The target is an esterase from Desulfovibrionaceae, and the binder is a minibinder of 81 residues.

Target sequence: MKNIFLNIHGFGSSGSNSKAAALTCAFPDHKLISPDLPANPQESLSILDAIIKDTDNRPLIMQGSSMGGLYALVMHIRHNIPALLINPALTPATLVGNRLGEVYEFSNGDQIVISDEHVAQFAEVEKEIASGIAGNHIARNKVMALIGEQDELLDQEIMKGILRKAGAEIISYDTDHRFTGFDEVVASDRKVRHFLLMNQD

Starting binder: MIPVKRRVKFNPDGSMKAIATADDGRIYQIELADGKLTLADKDGNVLDVIPAEPDTDLGMFPIHMAVTILQNYLRRERGLQ

Backbone model:
Amino acid sequence: MKNIFLNIHGFGSSGSNSKAAALTCAFPDHKLISPDLPANPQESLSILDAIIKDTDNRPLIMQGSSMGGLYALVMHIRHNIPALLINPALTPATLVGNRLGEVYEFSNGDQIVISDEHVAQFAEVEKEIASGIAGNHIARNKVMALIGEQDELLDQEIMKGILRKAGAEIISYDTDHRFTGFDEVVASDRKVRHFLLMNQD
Amino acid sequence: MIPVKRRVKFNPDGSMKAIATADDGRIYQIELADGKLTLADKDGNVLDVIPAEPDTDLGMFPIHMAVTILQNYLRRERGLQ
């Protein structure tokens, strides 16, 4: 039975993003689930929990970029589903906290005002990850992180530090935060393709 | 960093528009589209342009670029480092 891909987009993006398209192009015979997620992280995690429950233990592989990488790691901790993380944003409370009071209108028409409550909600997600790492809830062979060494947004040494504590396999590329060249990686990188095709037959 | 409040709108193609109010009350427009990030004043007069591409994956990165282009402009205008 072929794996079902669950694509998890980043903050302010949508389920119709370039990372979803790269999977569809590279694996046209696999089902792709790529939901539109709201700005609230607990609501996003609840939607992802429901999707995983509805797949009824079918072979599922997650892929998450930036904030979607944060969510994929949480879903791995909760459900033991393999997760490919792409430039994961694992300390989002600081990023969001630098934007207090700002108003964002997203492509799906949702509008939020960044608040202390949003910062606290992201901080709770960071705590859940820290607890999962401390409790050894991360399977070594089921989390792979692709890191752009030229990332303009994230401090990749901080992200790698967290990923090493989690026991994730880390692969570095000479690329930026948007991960220029991701479509080529999923088309031809043997390690990444092997990961994405695990649990087939 | 000079205090600024922003209202930001993202489009499905990864382009972005922002309206920013600086701490002196002046209003700026920032647009990510057509392969560039453009900073303009309230009347649409272009103050700075840098090459930049939209990306549907990167909601926080266009915000970071918008912050950077305006901060660089304000620091230059005020003679700050």

The site combines an exposed strand, target E102 to F106, with neighbouring loops and helices. The binder's first strand pairs with that strand. Binder loop residues D55 to L58 lie against target S13, N17 to K19, H177 and R178, and the binder's first helix meets target F11, L95, R99, Y104, E152 and L153.

All structures and binding effects here come from computation, not experiment. Each mutant is made from and compared with the parent, the best design at that point.

## Mutant 1: K9T/D55N

K9T/D55N ranks far worse than the starting design. In the parent, strand residue K9 rests on target E105, and loop residue D55 forms a salt bridge with target R178. The mutant cannot be placed reliably on the target, so its contacts are unknown, and either mutation could be responsible.

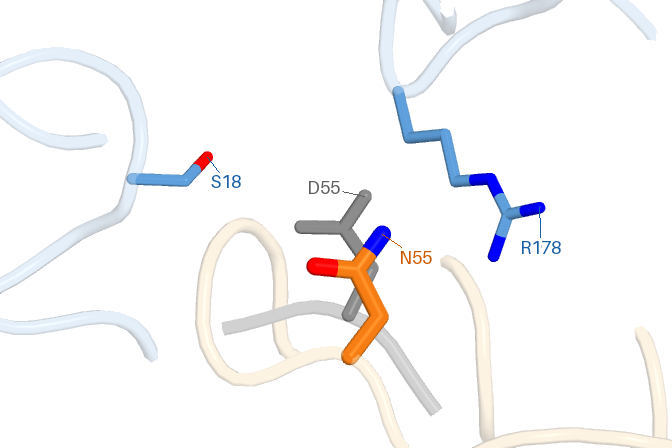
D55N near target S18 and R178, with the old side chain gray, the new one orange and target residues blue. Here and below, any dashes link polar atoms that lie close in one sampled model; some don't hold up in repeat predictions, and the text doesn't count them.

## Mutant 2: R7V/K9N

R7V/K9N also ranks far worse. It shortens two positively charged strand side chains that lie against target V103 and E105, respectively. Again no dependable binding arrangement is predicted. Lost packing or lost charge may matter, but the two mutations cannot be separated.

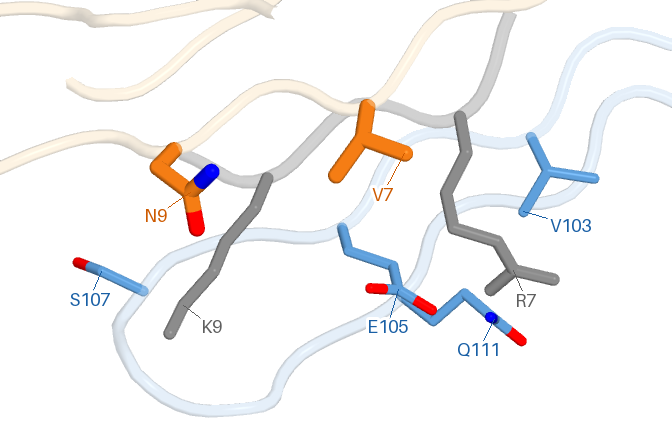
R7V/K9N opposite target V103, E105, S107 and Q111.

## Mutant 3: T56K

T56K leaves the ranking about level and is not kept. Loop residue T56 touches target N17 and hydrogen-bonds with target S13 and S18. Lysine only grazes target G12 and S13, and binder H64 loses contact with target L153. These contacts appear dispensable in this parent.

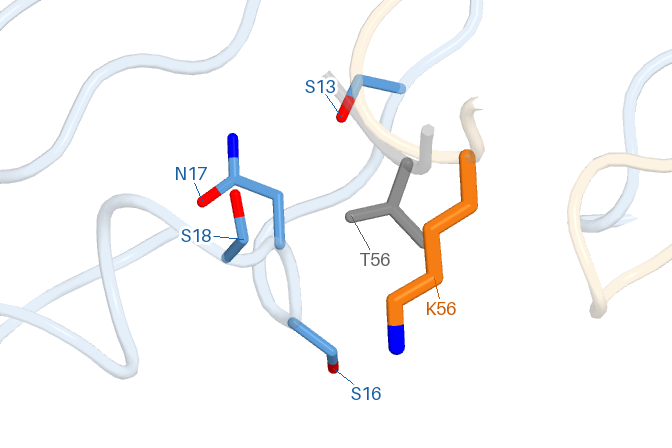
T56K beside target S13, S16, N17 and S18.

## Mutant 4: L58D

L58D ranks far better and becomes the parent. Leucine in this loop lies against target H177 and R178, whereas aspartate hydrogen-bonds to target S66 and H177. A carboxylate probably satisfies these polar groups as a hydrocarbon cannot. Binder D57 also gains a backbone hydrogen bond with target G10, and binder E53 reaches target R178.

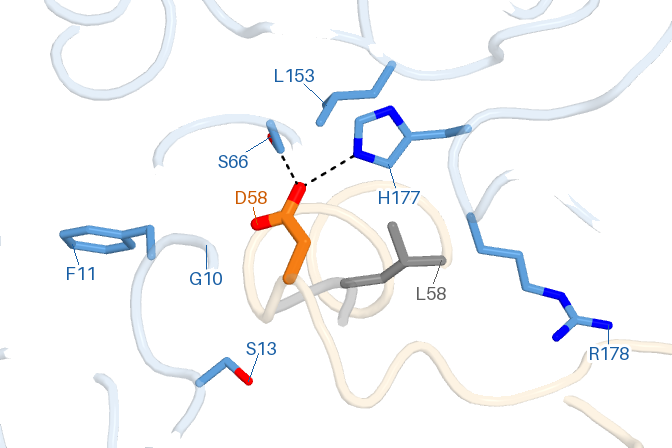
L58D among target residues including S66, H177 and R178.

## Mutant 5: V8I

With V8I the ranking is essentially unchanged, so valine stays. Both residues pair through their backbone with target V103 and E105 and lean on target Y104. The extra carbon seems to add nothing to the strand's fit.

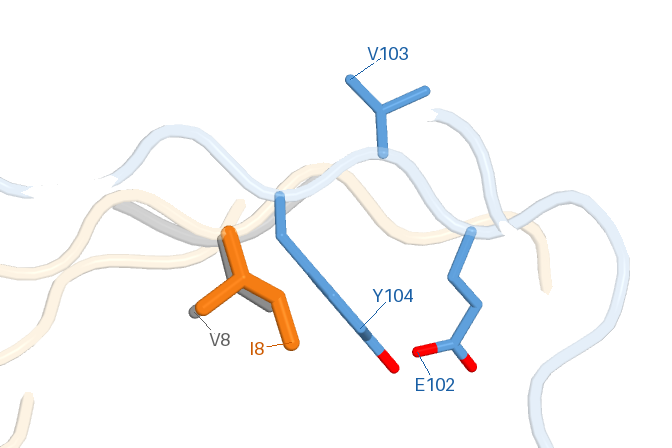
V8I facing target E102, V103 and Y104.

## Mutant 6: D58S

D58S ranks worse. Serine preserves the loop's hydrogen bond to target S66 but not the one to target H177. This suggests that a small polar group is not enough, and that aspartate's second partner or its charge contributes.

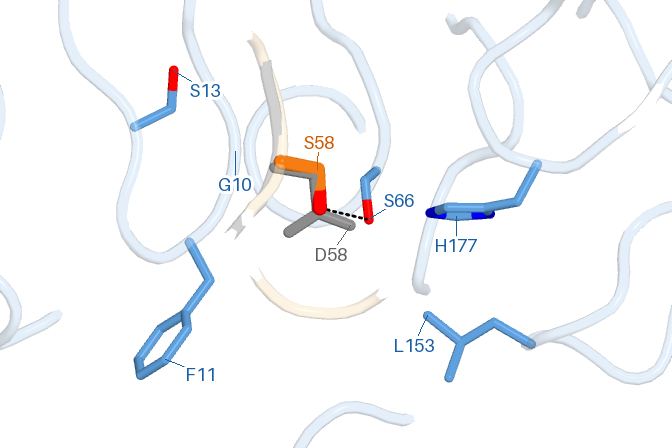
D58S with nearby target residues, including S66 and H177.

## Mutant 7: P54Y

P54Y comes out worse than the parent. At this loop position, both proline and tyrosine only brush target R178. Nearby, binder D57 loses hydrogen bonds to target S18 and K19 while gaining one to target S65. Proline may therefore act indirectly, by holding the loop's shape.

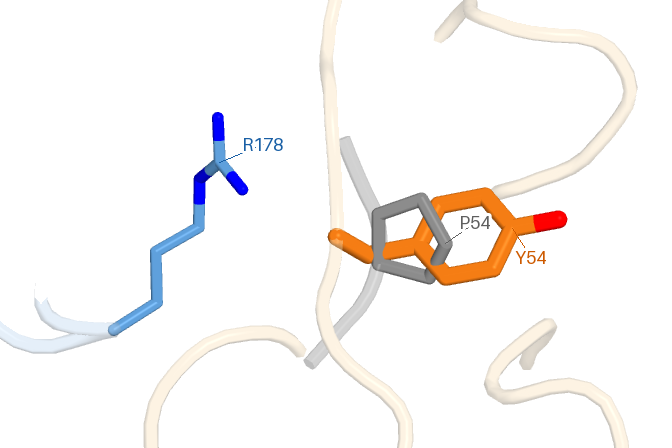
P54Y near target R178.

## Mutant 8: F10I

The F10I mutant ranks worse. Isoleucine retains the strand's backbone pairing with target E105 and adds a backbone hydrogen bond with target S107, but gives up phenylalanine's contact with target F106. The aromatic packing appears to be worth more than the added bond.

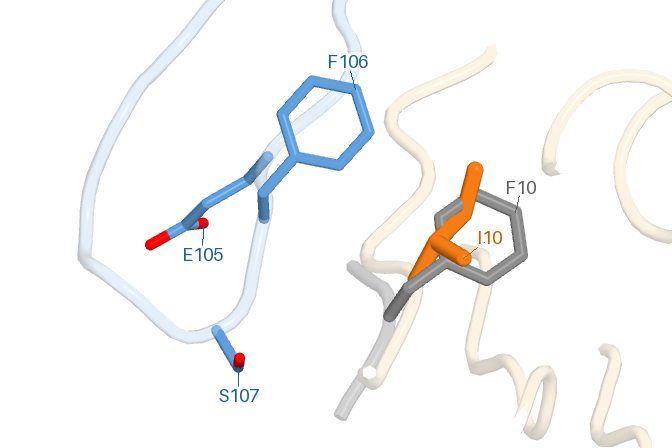
F10I alongside target E105, F106 and S107.

## Mutant 9: D58H

D58H ranks far worse. Histidine hydrogen-bonds to the backbone of target G12 instead of target S66 and H177. Binder E53 also loses target R178, and binder D57 its bond to the target K19 backbone. The bulkier ring, lacking a negative charge, probably cannot take aspartate's place.

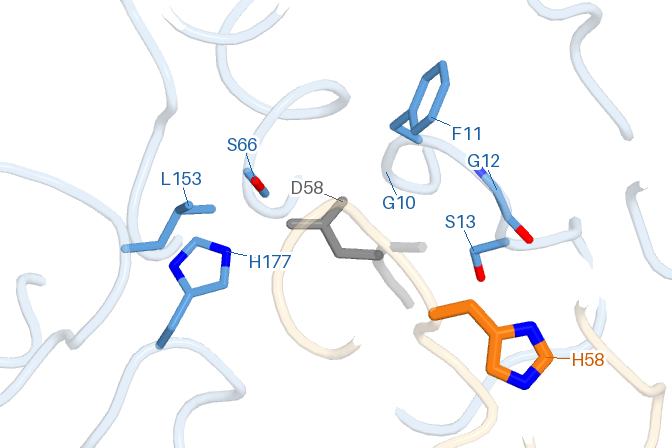
D58H amid target residues including G12, S66 and H177.

## Mutant 10: I63F

With I63F, the design ranks far worse. This helix position still contacts target R99 and Y104 and now reaches target E102, while binder F10 gains a backbone bond with target S107. The contacts do not explain the drop, though crowding by the ring is possible.

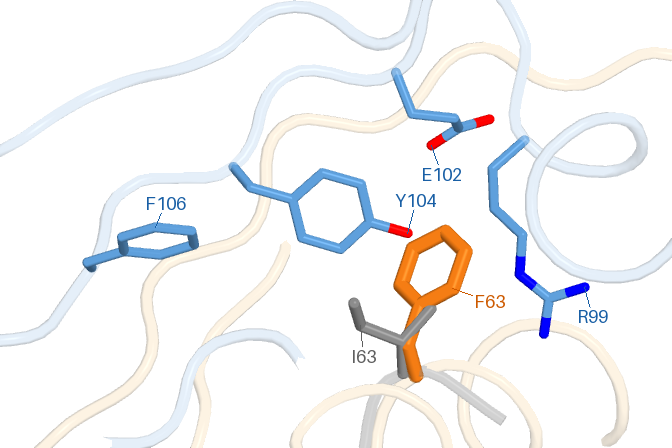
I63F against target R99, E102, Y104 and F106.

## Mutant 11: F61H

F61H ranks better and is carried forward. Like phenylalanine, histidine sits against target E152 and H177 from the helix, but it also hydrogen-bonds to E152 and touches target R178. A polar ring plausibly suits this charged patch, even though binder D57 loses its bond to the target S18 backbone.

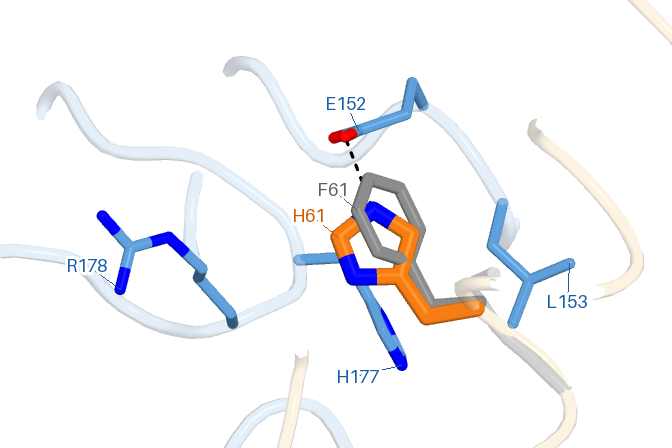
F61H beside target E152, L153, H177 and R178.

## Mutant 12: K9I

K9I on its own ranks far worse. Lysine lies along target E105, which isoleucine scarcely reaches, and binder T56, H61 and H64 lose some packing too. A long, positive side chain probably suits this acidic neighbour, consistent with both earlier double mutants that replace K9.

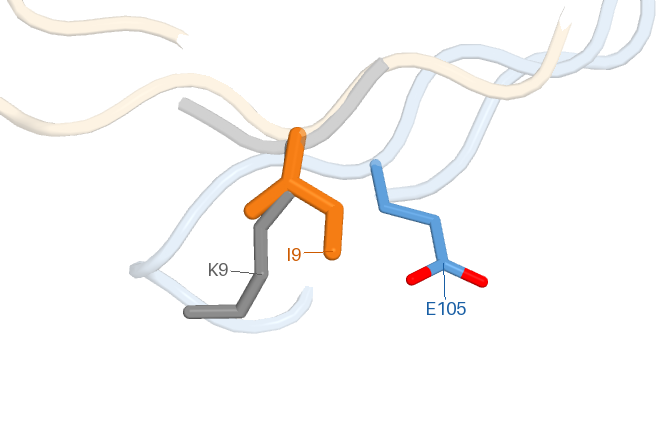
K9I opposite target E105.

## Mutant 13: P54E

P54E ranks worse. Despite its complementary charge, glutamate hardly engages target R178, much like proline. Binder D57 trades a hydrogen bond to the backbone of target K19 for one to that of S18. As with tyrosine, losing proline's constraint on the loop is a plausible cause.

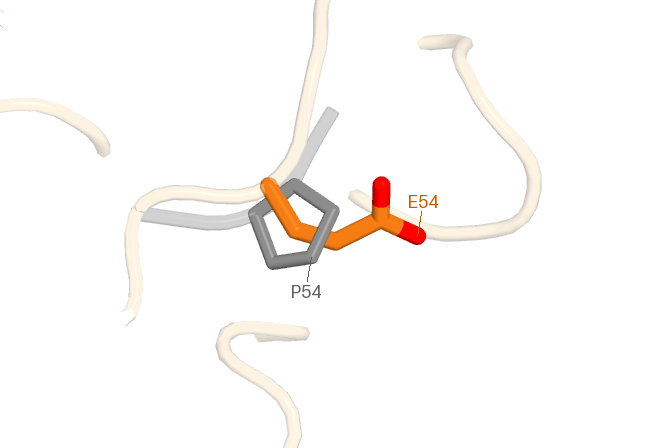
P54E, with no target residue close enough to draw.

## Mutant 14: R6L

R6L ranks better, giving a new parent. Leucine forfeits the salt bridge with target E102 but still rests against it, adds a backbone hydrogen bond to it and keeps the strand paired with target V103. Binder D57 gains contact with target S18, while binder T56 and I63 lose packing with target N17 and R99, respectively. Removing a positive charge near target R99 may outweigh these losses.

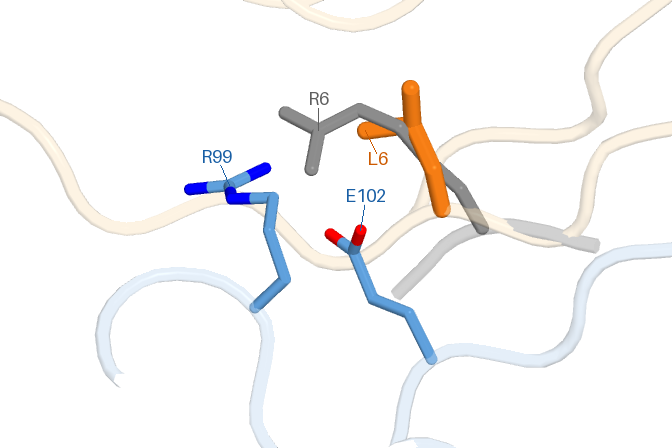
R6L near target R99 and E102.

## Mutant 15: G59Y/V67R

G59Y/V67R ranks better, and both helix mutations are kept. Tyrosine retains glycine's backbone bond with target F11 and adds packing against target F11, G12 and F106. Where valine only skims target R99, arginine forms a salt bridge with target E102, although it sits near R99's like charge. Binder M60 loses contact with target L95. The gain could come from the ring, the salt bridge or both.

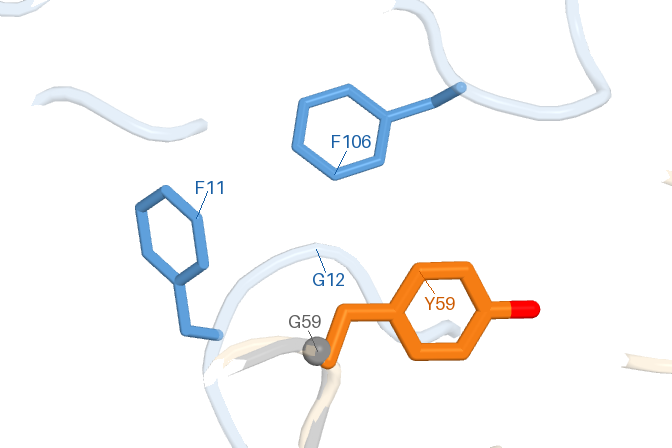
G59Y with target F11, G12 and F106.

## Mutant 16: K5R/D58R

The K5R/D58R pair ranks far worse. Strand position 5 exchanges a hydrogen bond to the target L100 backbone for contact with target G101. In the loop, R58 leaves target S66 and H177 to lie against the positively charged target R178, and binder T56 and D57 lose backbone bonds to target S13 and G10, respectively. The other replacements of D58 point to D58R as the likelier cause, though it is not tested alone.

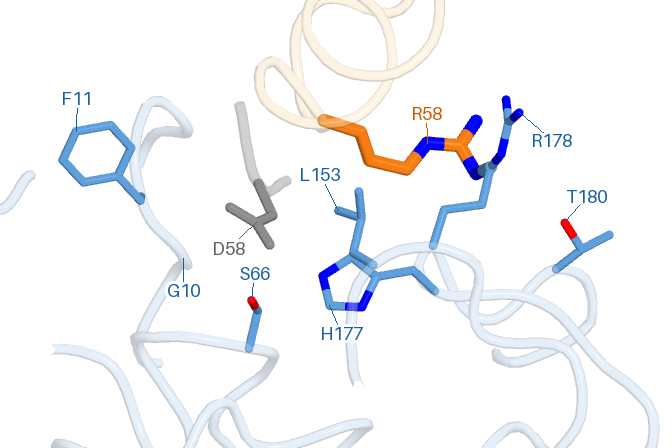
D58R among target residues including S66, H177 and R178.

## Mutant 17: M60Y

M60Y ranks about the same, and methionine is retained. From the helix, both side chains contact target F11 and R99, and tyrosine also reaches target M67, L95 and L153. The wider footprint brings no clear predicted benefit, for reasons the contacts do not reveal.

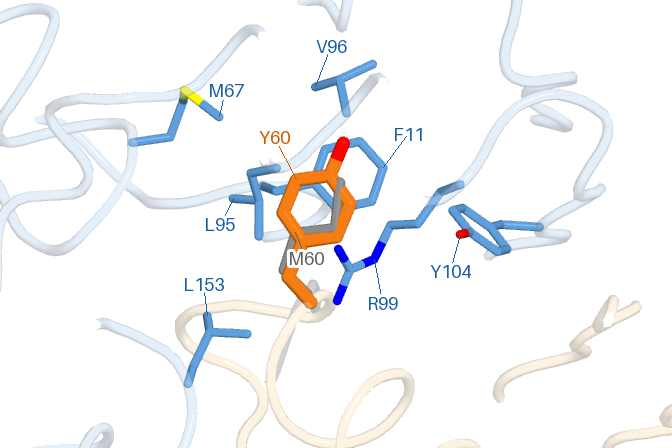
M60Y surrounded by target residues including F11, M67, L95, R99 and L153.

## The final design

The best design is mutant 15, which carries R6L/L58D/G59Y/F61H/V67R. It ranks far better than the start, and its interface is predicted with confidence.

Final binder: MIPVKLRVKFNPDGSMKAIATADDGRIYQIELADGKLTLADKDGNVLDVIPAEPDTDDYMHPIHMARTILQNYLRRERGLQ

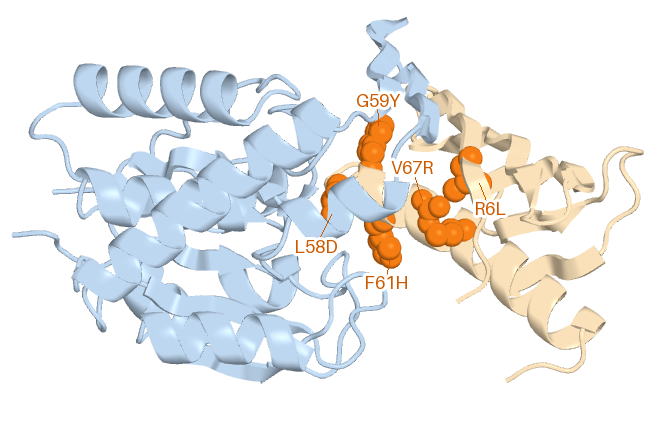
The final complex, with the target pale blue, the binder pale orange and side chains that differ from the start as orange spheres.

## What this target wants

The predictions favor a binder strand paired with target V103 to E105, with lysine at binder position 9 beside target E105 and an aromatic ring at 10 against target F106. Leucine is preferred to arginine at binder position 6, and valine or isoleucine serves at 8.

In the binder loop, the clearest preference is aspartate at 58, bonding to target S66 and H177. Proline is favored at 54, and binder D57 is modelled against target N17 to K19.

In the binder helix, the predictions favor histidine at 61 facing target E152, and tyrosine at 59 together with arginine at 67. Position 60 accepts methionine or tyrosine.

They argue against hydrophobic, bulky or positive residues at binder position 58, and even serine falls short there. Also disfavored are phenylalanine at 63, isoleucine at 9 or 10, and tyrosine or glutamate at 54.